# Designing an antibody Fv against a GntR-family acetoin transport repressor

The target is the acetoin transport repressor of Lactiplantibacillus, a GntR-family protein, or possibly one domain of it. Its modelled site comprises a long loop, neighboring helices and strands, and both ends of the chain.

Target sequence: MPFATNGAPYYEQLVMQIKQQIVQEVLRPGDQLPSIRAMASEMHLNPNTVSKAYQILEHQRAVYTVKGRGTFVSESSQIATDSNAVDDLQTRLQSLLTEAQFLGISAQQVQAWVTTAYQKGESRDEYPS

Starting Fv: VH: QVQLVQSGAEVKKPGASVKVSCKASGYTFTDYYIHWVRQAPGQGLEWMGYIYANSGYIKYAQNFQDRVTMTRDTSISTAYMELSRLRSDDTAVYYCAREDVDVLKPGQMDYWGQGTTVTVSS VL: DIVMSQSPSSLSASVGDRVTITCKSSQSTSFFGGRHQLLAWYQQKPGKSPKLLIYWASNRASGVPDRFSGSGSGTDFTLTISSLQPEDFATYYCQQGQREFTFGQGTKLEIK

The two are predicted to dock like this:
């Protein structure tokens, strides 16, 4: 899926794509991510954008860097649960649900969205044309 | 030159176990997954699982999870697959194959062992 | 539980023919936003180990002749042999490489 030009900053979009691949187990613990230059070339991004995305992922312990070797997907047991991050996520979700009610979206519709999002092996990118 | 050399053919009785070895040479063993794939006579390829040679991280295919054990010894660049409680329908050729951990390199099974025939009969 | 379905299960053809084999995955194989498809093709001759032919749906492995080509994305993939040679009579398998690795049931290509 290409990056949206009128959406979130590109580094945030890249962070979410990598997290989605980890959640869906397409990226496995110990897998080696592309170098910053290779990823930038592959995704048509500025290297500074990729560098920022990798720094964010490393801060969140989703990946780790071994000097001279590269950047690797972390073991799932090493991803720390931060109670402040969980609280912040819940607050943002509550705001989105308020907007959904304002737009007339039913709870049943929201529940259907949740079911689809949590299904393993499915991707929003399955029709990349 | 990359090589995966497997242990020799085995004949087993139902209920026994078999342990197949796969010795790697010509590359850095700890940079690769080792997959195990079997093929019953006249049948297709069936994935059994993999082990990451560096950490020992394992993923088993659901159908084998209660009977298969995969290990490795990095000091001799060798992976092992043990299948327990053998049945006659476990008669197959068992292959090892490697996969690079680098997601921008050919990440599929690029080199295969020669196969190990396991025959389970009374 | 990703299911890989190949078609046909067997095929007879003559040297020089153009051959196509299809593979359908029950789930998308897209990786890195659709830049890569986690889909490979293997060739297996009788009594031999499988040999990697195509990776990421369309990339030829080292040493694979130009007559082999792969195409497709998402769930639908095709292996094409543009001009069949005597050494191409074999069984062909597609394989997806997400969470678990699964193979198609195989397509046996025989001489007519």
């Amino acid at each position: 899926m290409p990056f949206a030009t009128n959406g979130a900053p590109y580094y945030e979009q890249l962070v979410m794509q990598i997290k989605q691949q980890i959640v869906q187990e397409v990226l496995r613990p110990g897998d080696q991510l592309p170098s910053i230059r290779a990823m930038a070339s592959e995704m048509h991004l500025n290297p500074n954008t990729v560098s920022k995305a990798y720094q964010i992922l490393e801060h969140q312990r989703a990946v780790y860097t071994v000097k001279g070797r590269g950047t690797f997907v972390s073991e799932s047991s090493q991803i720390a649960t931060d109670s402040n991050a969980v609280d912040d996520l819940q607050t943002r979700l509550q705001s989105l649900l308020t907007e959904a009610q304002f737009l007339g979206i039913s709870a049943q519709q929201v529940q259907a969205w949740v079911t689809t999002a949590y299904q393993k092996g499915e991707s929003r990118d399955e029709y990349p044309s | 030159q990359v090589q995966l050399v497997q242990s020799g053919a085995e004949v087993k009785k139902p209920g026994a176990s078999v342990k197949v070895s796969c010795k790697a040479s010509g590359y850095t063993f700890t940079d690769y997954y080792i997959h195990w794939v079997r093929q019953a006579p006249g049948q297709g390829l069936e994935w059994m699982g993999y082990i990451y040679a560096n950490s020992g991280y394992i993923k088993y295919a659901q159908n084998f999870q209660d009977r298969v054990t995969m290990t490795r010894d990095t000091s001799i660049s060798t992976a092992y697959m043990e299948l327990s409680r053998l049945r006659s329908d476990d008669t197959a050729v068992y292959y090892c194959a490697r996969e690079d951990v680098d997601v921008l390199k050919p990440g599929q099974m690029d080199y295969w062992g020669q196969g190990t025939t396991v025959t389970v009969s009374s | 539980d990703i299911v890989m379905s190949q078609s046909p299960s067997s095929l007879s053809a003559s040297v020089g023919d153009r051959v196509t084999i299809t593979c359908k995955s029950s789930q998308s194989t897209s990786f890195f936003g659709g830049r890569h498809q986690l889909l490979a093709w293997y060739q297996q001759k009788p009594g031999k180990s499988p040999k990697l032919l195509i990776y990421w749906a369309s990339n030829r492995a080292s040493g694979v002749p130009d007559r082999f080509s792969g195409s497709g994305s998402g769930t639908d993939f095709t292996l094409t042999i543009s001009s069949l040679q005597p050494e191409d009579f074999a069984t062909y398998y597609c394989q997806q490489g997400q969470r678990e690795f699964t193979f198609g049931q195989g397509t046996k290509l025989e001489i007519k």

All structures and binding effects described here are computed predictions, not measurements. Binder residues carry H: (heavy) or L: (light), target residues have no prefix, and numbering runs sequentially along each chain. Each design edits the baseline, the best design so far. The starting Fv has no reliably predicted position on the target.

## 1. H:Y33D

The predicted effect of H:Y33D is unfavorable for binding. The edit trades an aromatic ring in CDR-H1 for a short acid. Neither version docks convincingly, so contacts cannot explain the loss, and the edit is dropped.

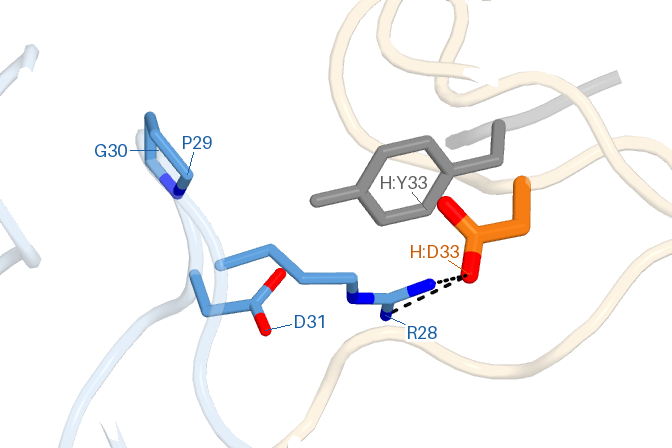
H:Y33D beside R28, P29, G30 and D31, with the old side chain gray, the new one orange and target residues blue. These views use one predicted model apiece and draw its polar contacts as dashes; the discussion ignores those that don't recur across predictions.

## 2. H:Y33W and H:K59F

The thing to know about H:Y33W with H:K59F is that the pair weakens the modelled interaction. It enlarges the CDR-H1 ring and removes a positive charge from CDR-H2. Placement remains uncertain, neither edit can be singled out, and both are dropped.

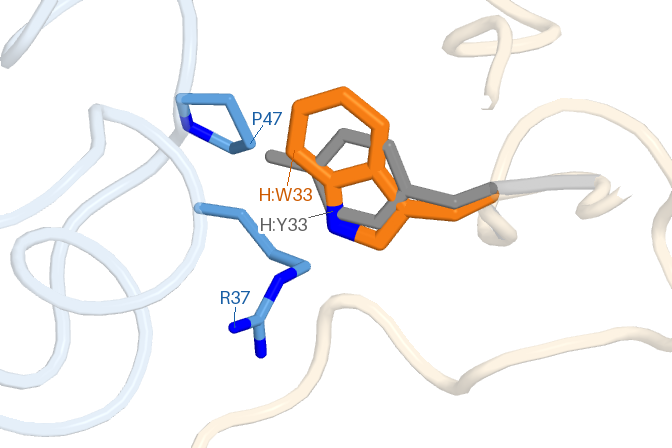
H:Y33W near R37 and P47, with the old binder laid onto the new pose.

## 3. H:V101S and L:G34V

The H:V101S and L:G34V substitutions are together about neutral for predicted affinity. CDR-H3 gains a small polar side chain and CDR-L1 loses a flexible glycine. There is still no dependable interface to interpret, and the baseline stays.

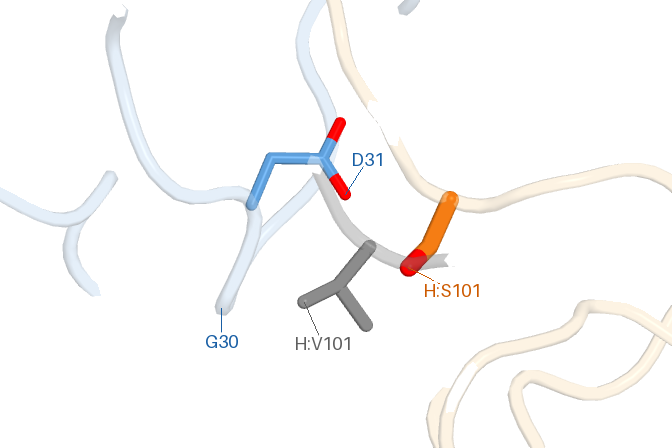
H:V101S with G30 and D31.

## 4. H:V101I and L:E100Y

The binder with H:V101I and L:E100Y is a far stronger predicted hit than the baseline. A defined pose emerges in which H:I101 makes a backbone-to-backbone hydrogen bond with Q32 and rests against Q32 and F72. L:Y100, in CDR-L3, has no consistent partner.

Isoleucine's extra carbon may improve the fit, while removing glutamate may ease the approach to a site rich in acids. Their contributions cannot be separated. Both edits carry forward.

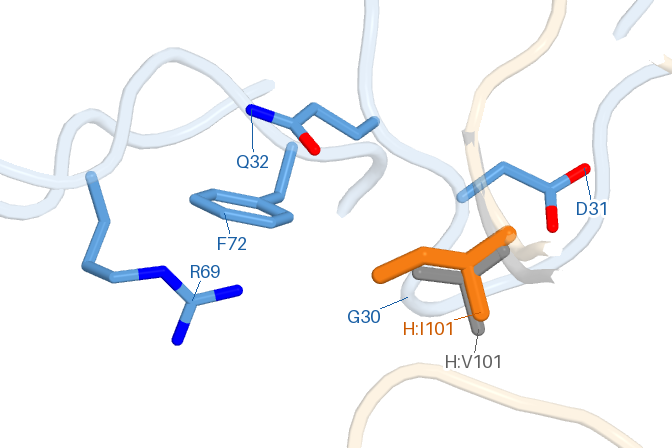
H:V101I with D31, Q32, R69 and F72.

## 5. L:R99W

According to the prediction, the L:R99W variant binds far worse than the baseline. The CDR-L3 arginine donates a hydrogen bond to the K120 backbone, and with tryptophan the Fv loses its defined pose. A rigid, neutral ring probably cannot replace arginine's reach and charge. Arginine stays.

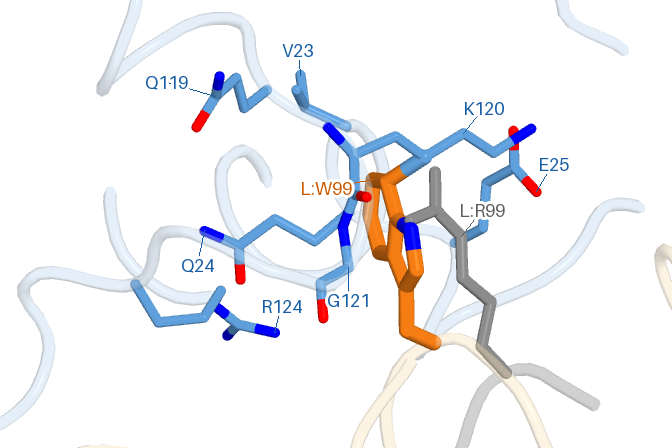
L:R99W with Q24, E25, K120 and G121.

## 6. L:F31Y and L:Y100F

For L:F31Y with L:Y100F, the computed effect on binding is about neutral. Either ring at L:31 lies against Q21, V26 and L27, and neither ring at L:100 holds a lasting contact. L:L38 gains contact with V26. The hydroxyl groups appear to matter little, and neither edit is kept.

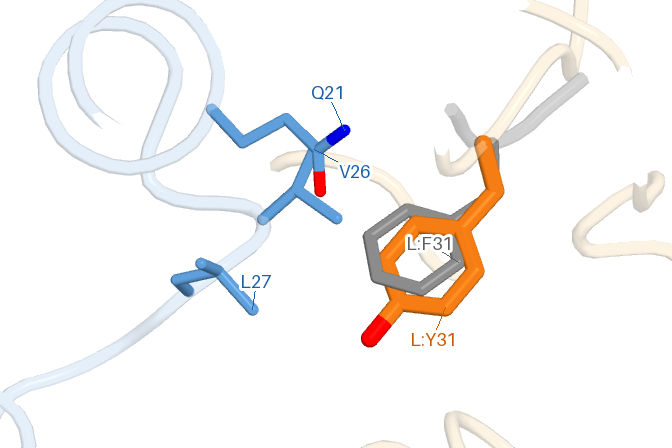
L:F31Y with Q21, V26 and L27.

## 7. L:G33M

L:G33M leaves the predicted interaction essentially alone. The CDR-L1 glycine only grazes M1, whereas methionine reaches across M1, F3 and Q17. The added contact brings no clear benefit, so the baseline keeps glycine.

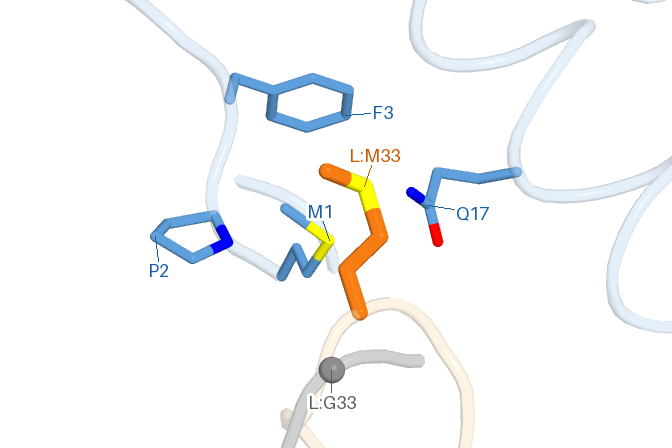
L:G33M with M1, P2, F3 and Q17.

## 8. H:L104W and L:Y100M

The H:L104W and L:Y100M substitutions are roughly neutral with respect to modelled affinity. Tryptophan in CDR-H3 keeps leucine's contact with P34 and adds E42, but H:V103 loses its packing against D31, which may offset the gain. L:100 still has no regular partner. Neither edit is kept.

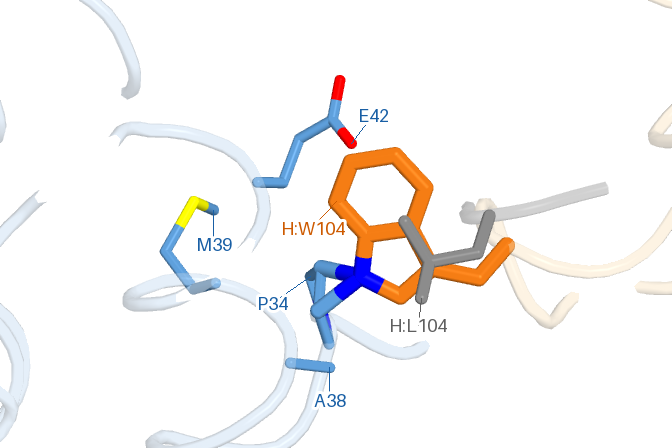
H:L104W with P34, A38, M39 and E42.

## 9. H:Y52D and H:I101L

With H:Y52D and H:I101L, the binder is a weaker predicted hit than the baseline. The CDR-H2 tyrosine lies against G30, whereas aspartate only brushes P29 and G30. H:L101 preserves the backbone bond to Q32 but loses the packing against Q32 and F72.

A new hydrogen bond from H:Y33 to the D31 backbone and contact between L:F101 and R28 apparently fail to compensate. Either edit could be responsible, and both are dropped.

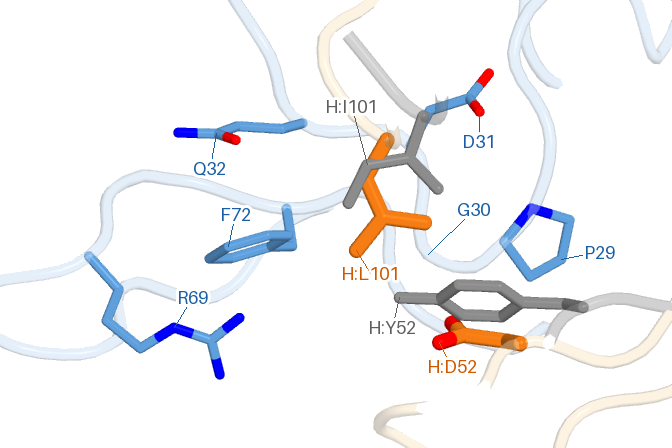
H:I101L and H:Y52D with P29, G30, Q32 and F72.

## 10. H:Y52L and H:Q108V

The variant with H:Y52L and H:Q108V is predicted to bind better than the baseline. Leucine covers G30 as tyrosine does, so that contact needs no ring. Neither residue at H:108, in CDR-H3, consistently meets the target, and the contacts leave the gain unexplained. Both edits join the baseline.

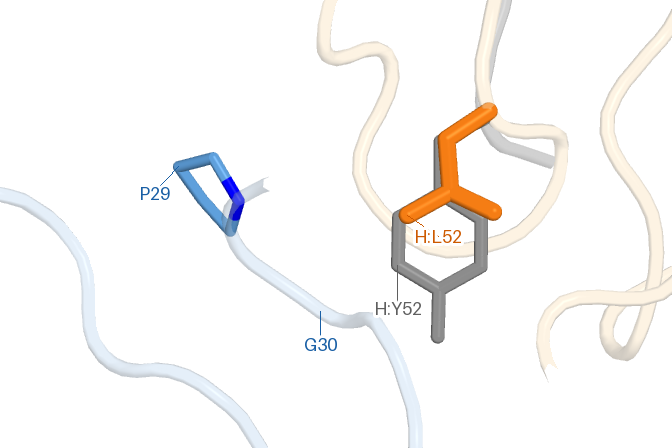
H:Y52L with P29 and G30.

## 11. H:E99R and L:F101L

For H:E99R with L:F101L, the predicted effect is strongly unfavorable for binding. H:E99 forms a salt bridge with R28 and L:F101 lightly touches it, but neither replacement holds a target contact. The pose shifts: H:Y33 stops packing against R28 and D31, L:F31 moves from Q21 to P34 and M39, and L:R35 gains a hydrogen bond with E42.

Reversing the charge opposite R28 is the likely cause, though it is not tested alone. Both edits are dropped.

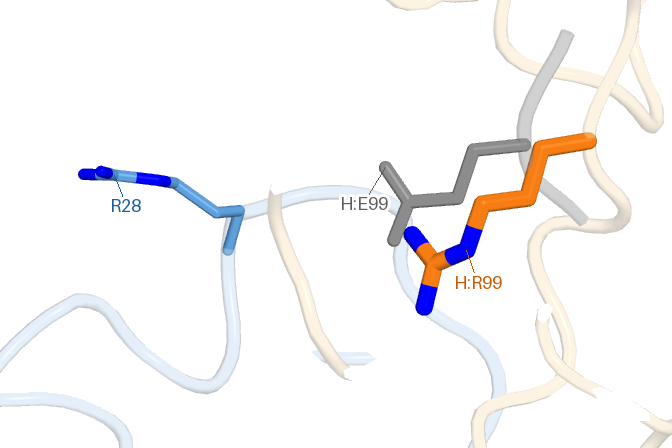
H:E99R with R28.

## 12. L:G33L

The thing to know about L:G33L is that it strengthens the modelled interaction. Where glycine skims M1 and Q17, leucine nestles among Q17, Q21, M39 and M43, and its backbone hydrogen-bonds to that of M1. L:F32 also gains contact with P34, and L:R35 with M43.

The branched side chain may fit this partly hydrophobic patch in a way that the methionine of design 7 does not. The edit carries forward.

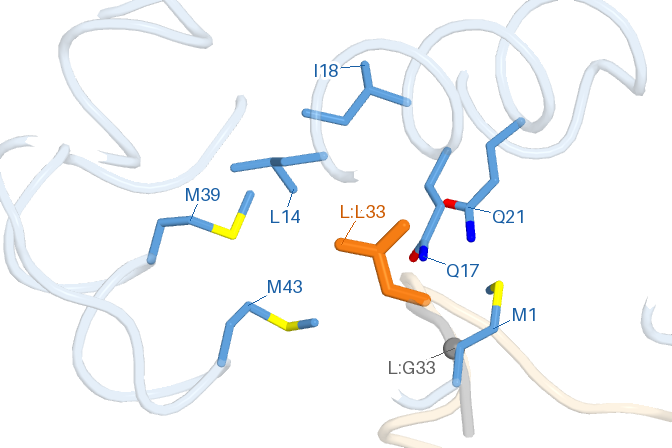
L:G33L with M1, Q17, Q21, M39 and M43.

## 13. H:K59E and L:R99A

The H:K59E and L:R99A substitutions sharply reduce predicted affinity. In the baseline, both residues form salt bridges with E25, and L:R99 also hydrogen-bonds to the Q24 backbone. The variant has no reliable pose. Removing both positive partners of E25 and introducing an acid plausibly explains this, though each edit's share is unknown. Neither is kept.

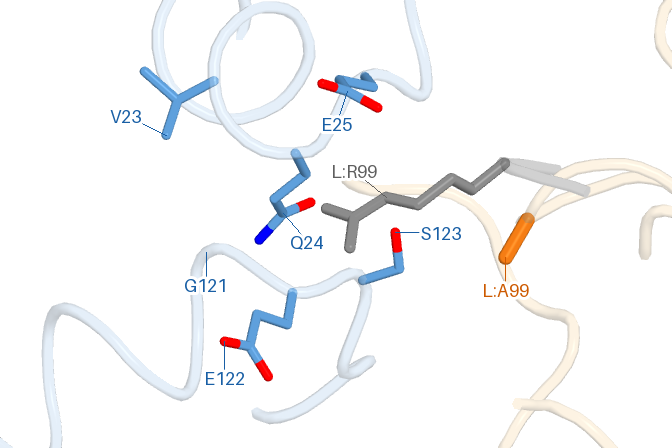
L:R99A with Q24, E25 and E122, with the variant laid onto the earlier design's pose.

## 14. L:S28R

The binder with L:S28R is a predicted hit comparable to the baseline. The CDR-L1 serine has no stable contact, while arginine forms a salt bridge with D125. L:F31 gains a hydrogen bond with Q21 but leaves V26, L:F32 leaves P34, and H:Y33 loses a hydrogen bond to R28. These changes may cancel out, and serine stays.

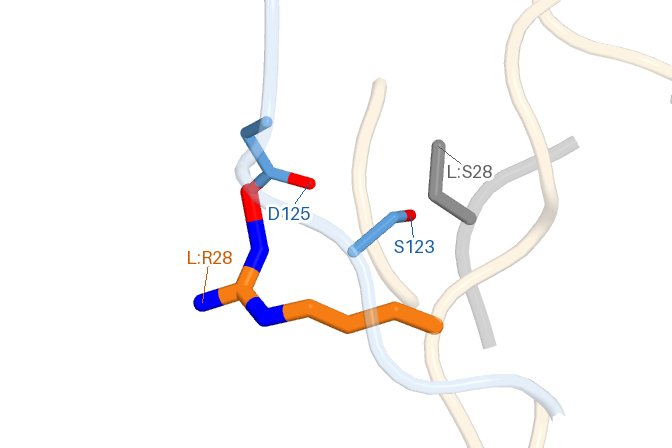
L:S28R with S123 and D125.

## 15. H:P106K

According to the prediction, the H:P106K variant binds better than the baseline. The CDR-H3 proline makes no persistent contact, whereas lysine lies along V26 and hydrogen-bonds to its backbone. This bond, perhaps helped by a freer loop, seems to outweigh the nearby positive charge of R28 and the lost contact between H:L52 and G30. The edit is kept.

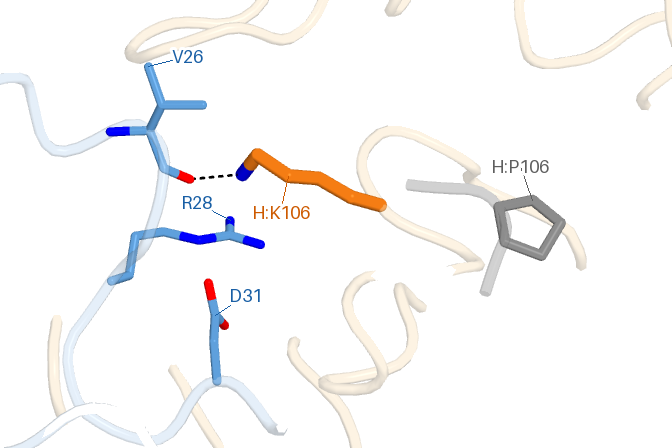
H:P106K with V26, R28 and D31, with the old binder laid onto the new pose.

## 16. L:L33M

The computed effect of L:L33M is about neutral for binding. Methionine retains the contacts with F3, Q17 and M43 but gives up the packing and backbone bond with M1. The M1 contacts therefore look dispensable, and any advantage of branching seems small or dependent on the surrounding design. Leucine stays.

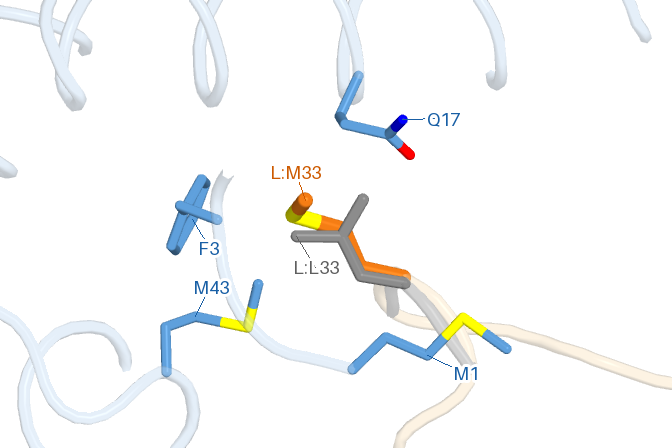
L:L33M with M1, F3, Q17 and M43.

## What the predictions favor

The best overall is design 15, carrying H:Y52L, H:V101I, H:P106K, H:Q108V, L:G33L and L:E100Y. It has a confidently modelled interface and is predicted to bind far better than the start.

Final Fv: VH: QVQLVQSGAEVKKPGASVKVSCKASGYTFTDYYIHWVRQAPGQGLEWMGYILANSGYIKYAQNFQDRVTMTRDTSISTAYMELSRLRSDDTAVYYCAREDIDVLKKGVMDYWGQGTTVTVSS VL: DIVMSQSPSSLSASVGDRVTITCKSSQSTSFFLGRHQLLAWYQQKPGKSPKLLIYWASNRASGVPDRFSGSGSGTDFTLTISSLQPEDFATYYCQQGQRYFTFGQGTKLEIK

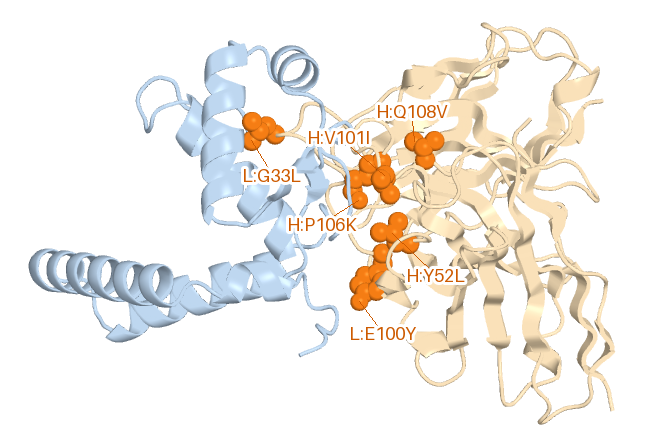
The whole final complex, with the target pale blue, the binder pale orange and side chains that differ from the start as orange spheres.

The predictions favor complementary charges along the target's long loop. R28 pairs with an acid at H:99 and is surrounded by H:Y33, H:Y50 and H:Y57, while E25 pairs with positive residues at H:59 and L:99. Lysine at H:106 adds a bond to the V26 backbone.

They also favor hydrophobic packing beside backbone hydrogen bonds. H:I101 and H:V103 both bond to the Q32 backbone, with their side chains meeting F72 and the L27 and P34 region, respectively. In CDR-L1, a ring at L:31 covers Q21, V26 and L27, L:F32 covers P34, M39 and M43, and leucine or methionine at L:33 reaches Q17 and M43.

The results argue against replacing L:R99 or putting aspartate at H:33. Paired edits also caution against reversing the charge at H:59 or H:99, and against combining aspartate at H:52 with leucine at H:101. Extra contact alone, such as a salt bridge to D125, does not ensure better predicted binding.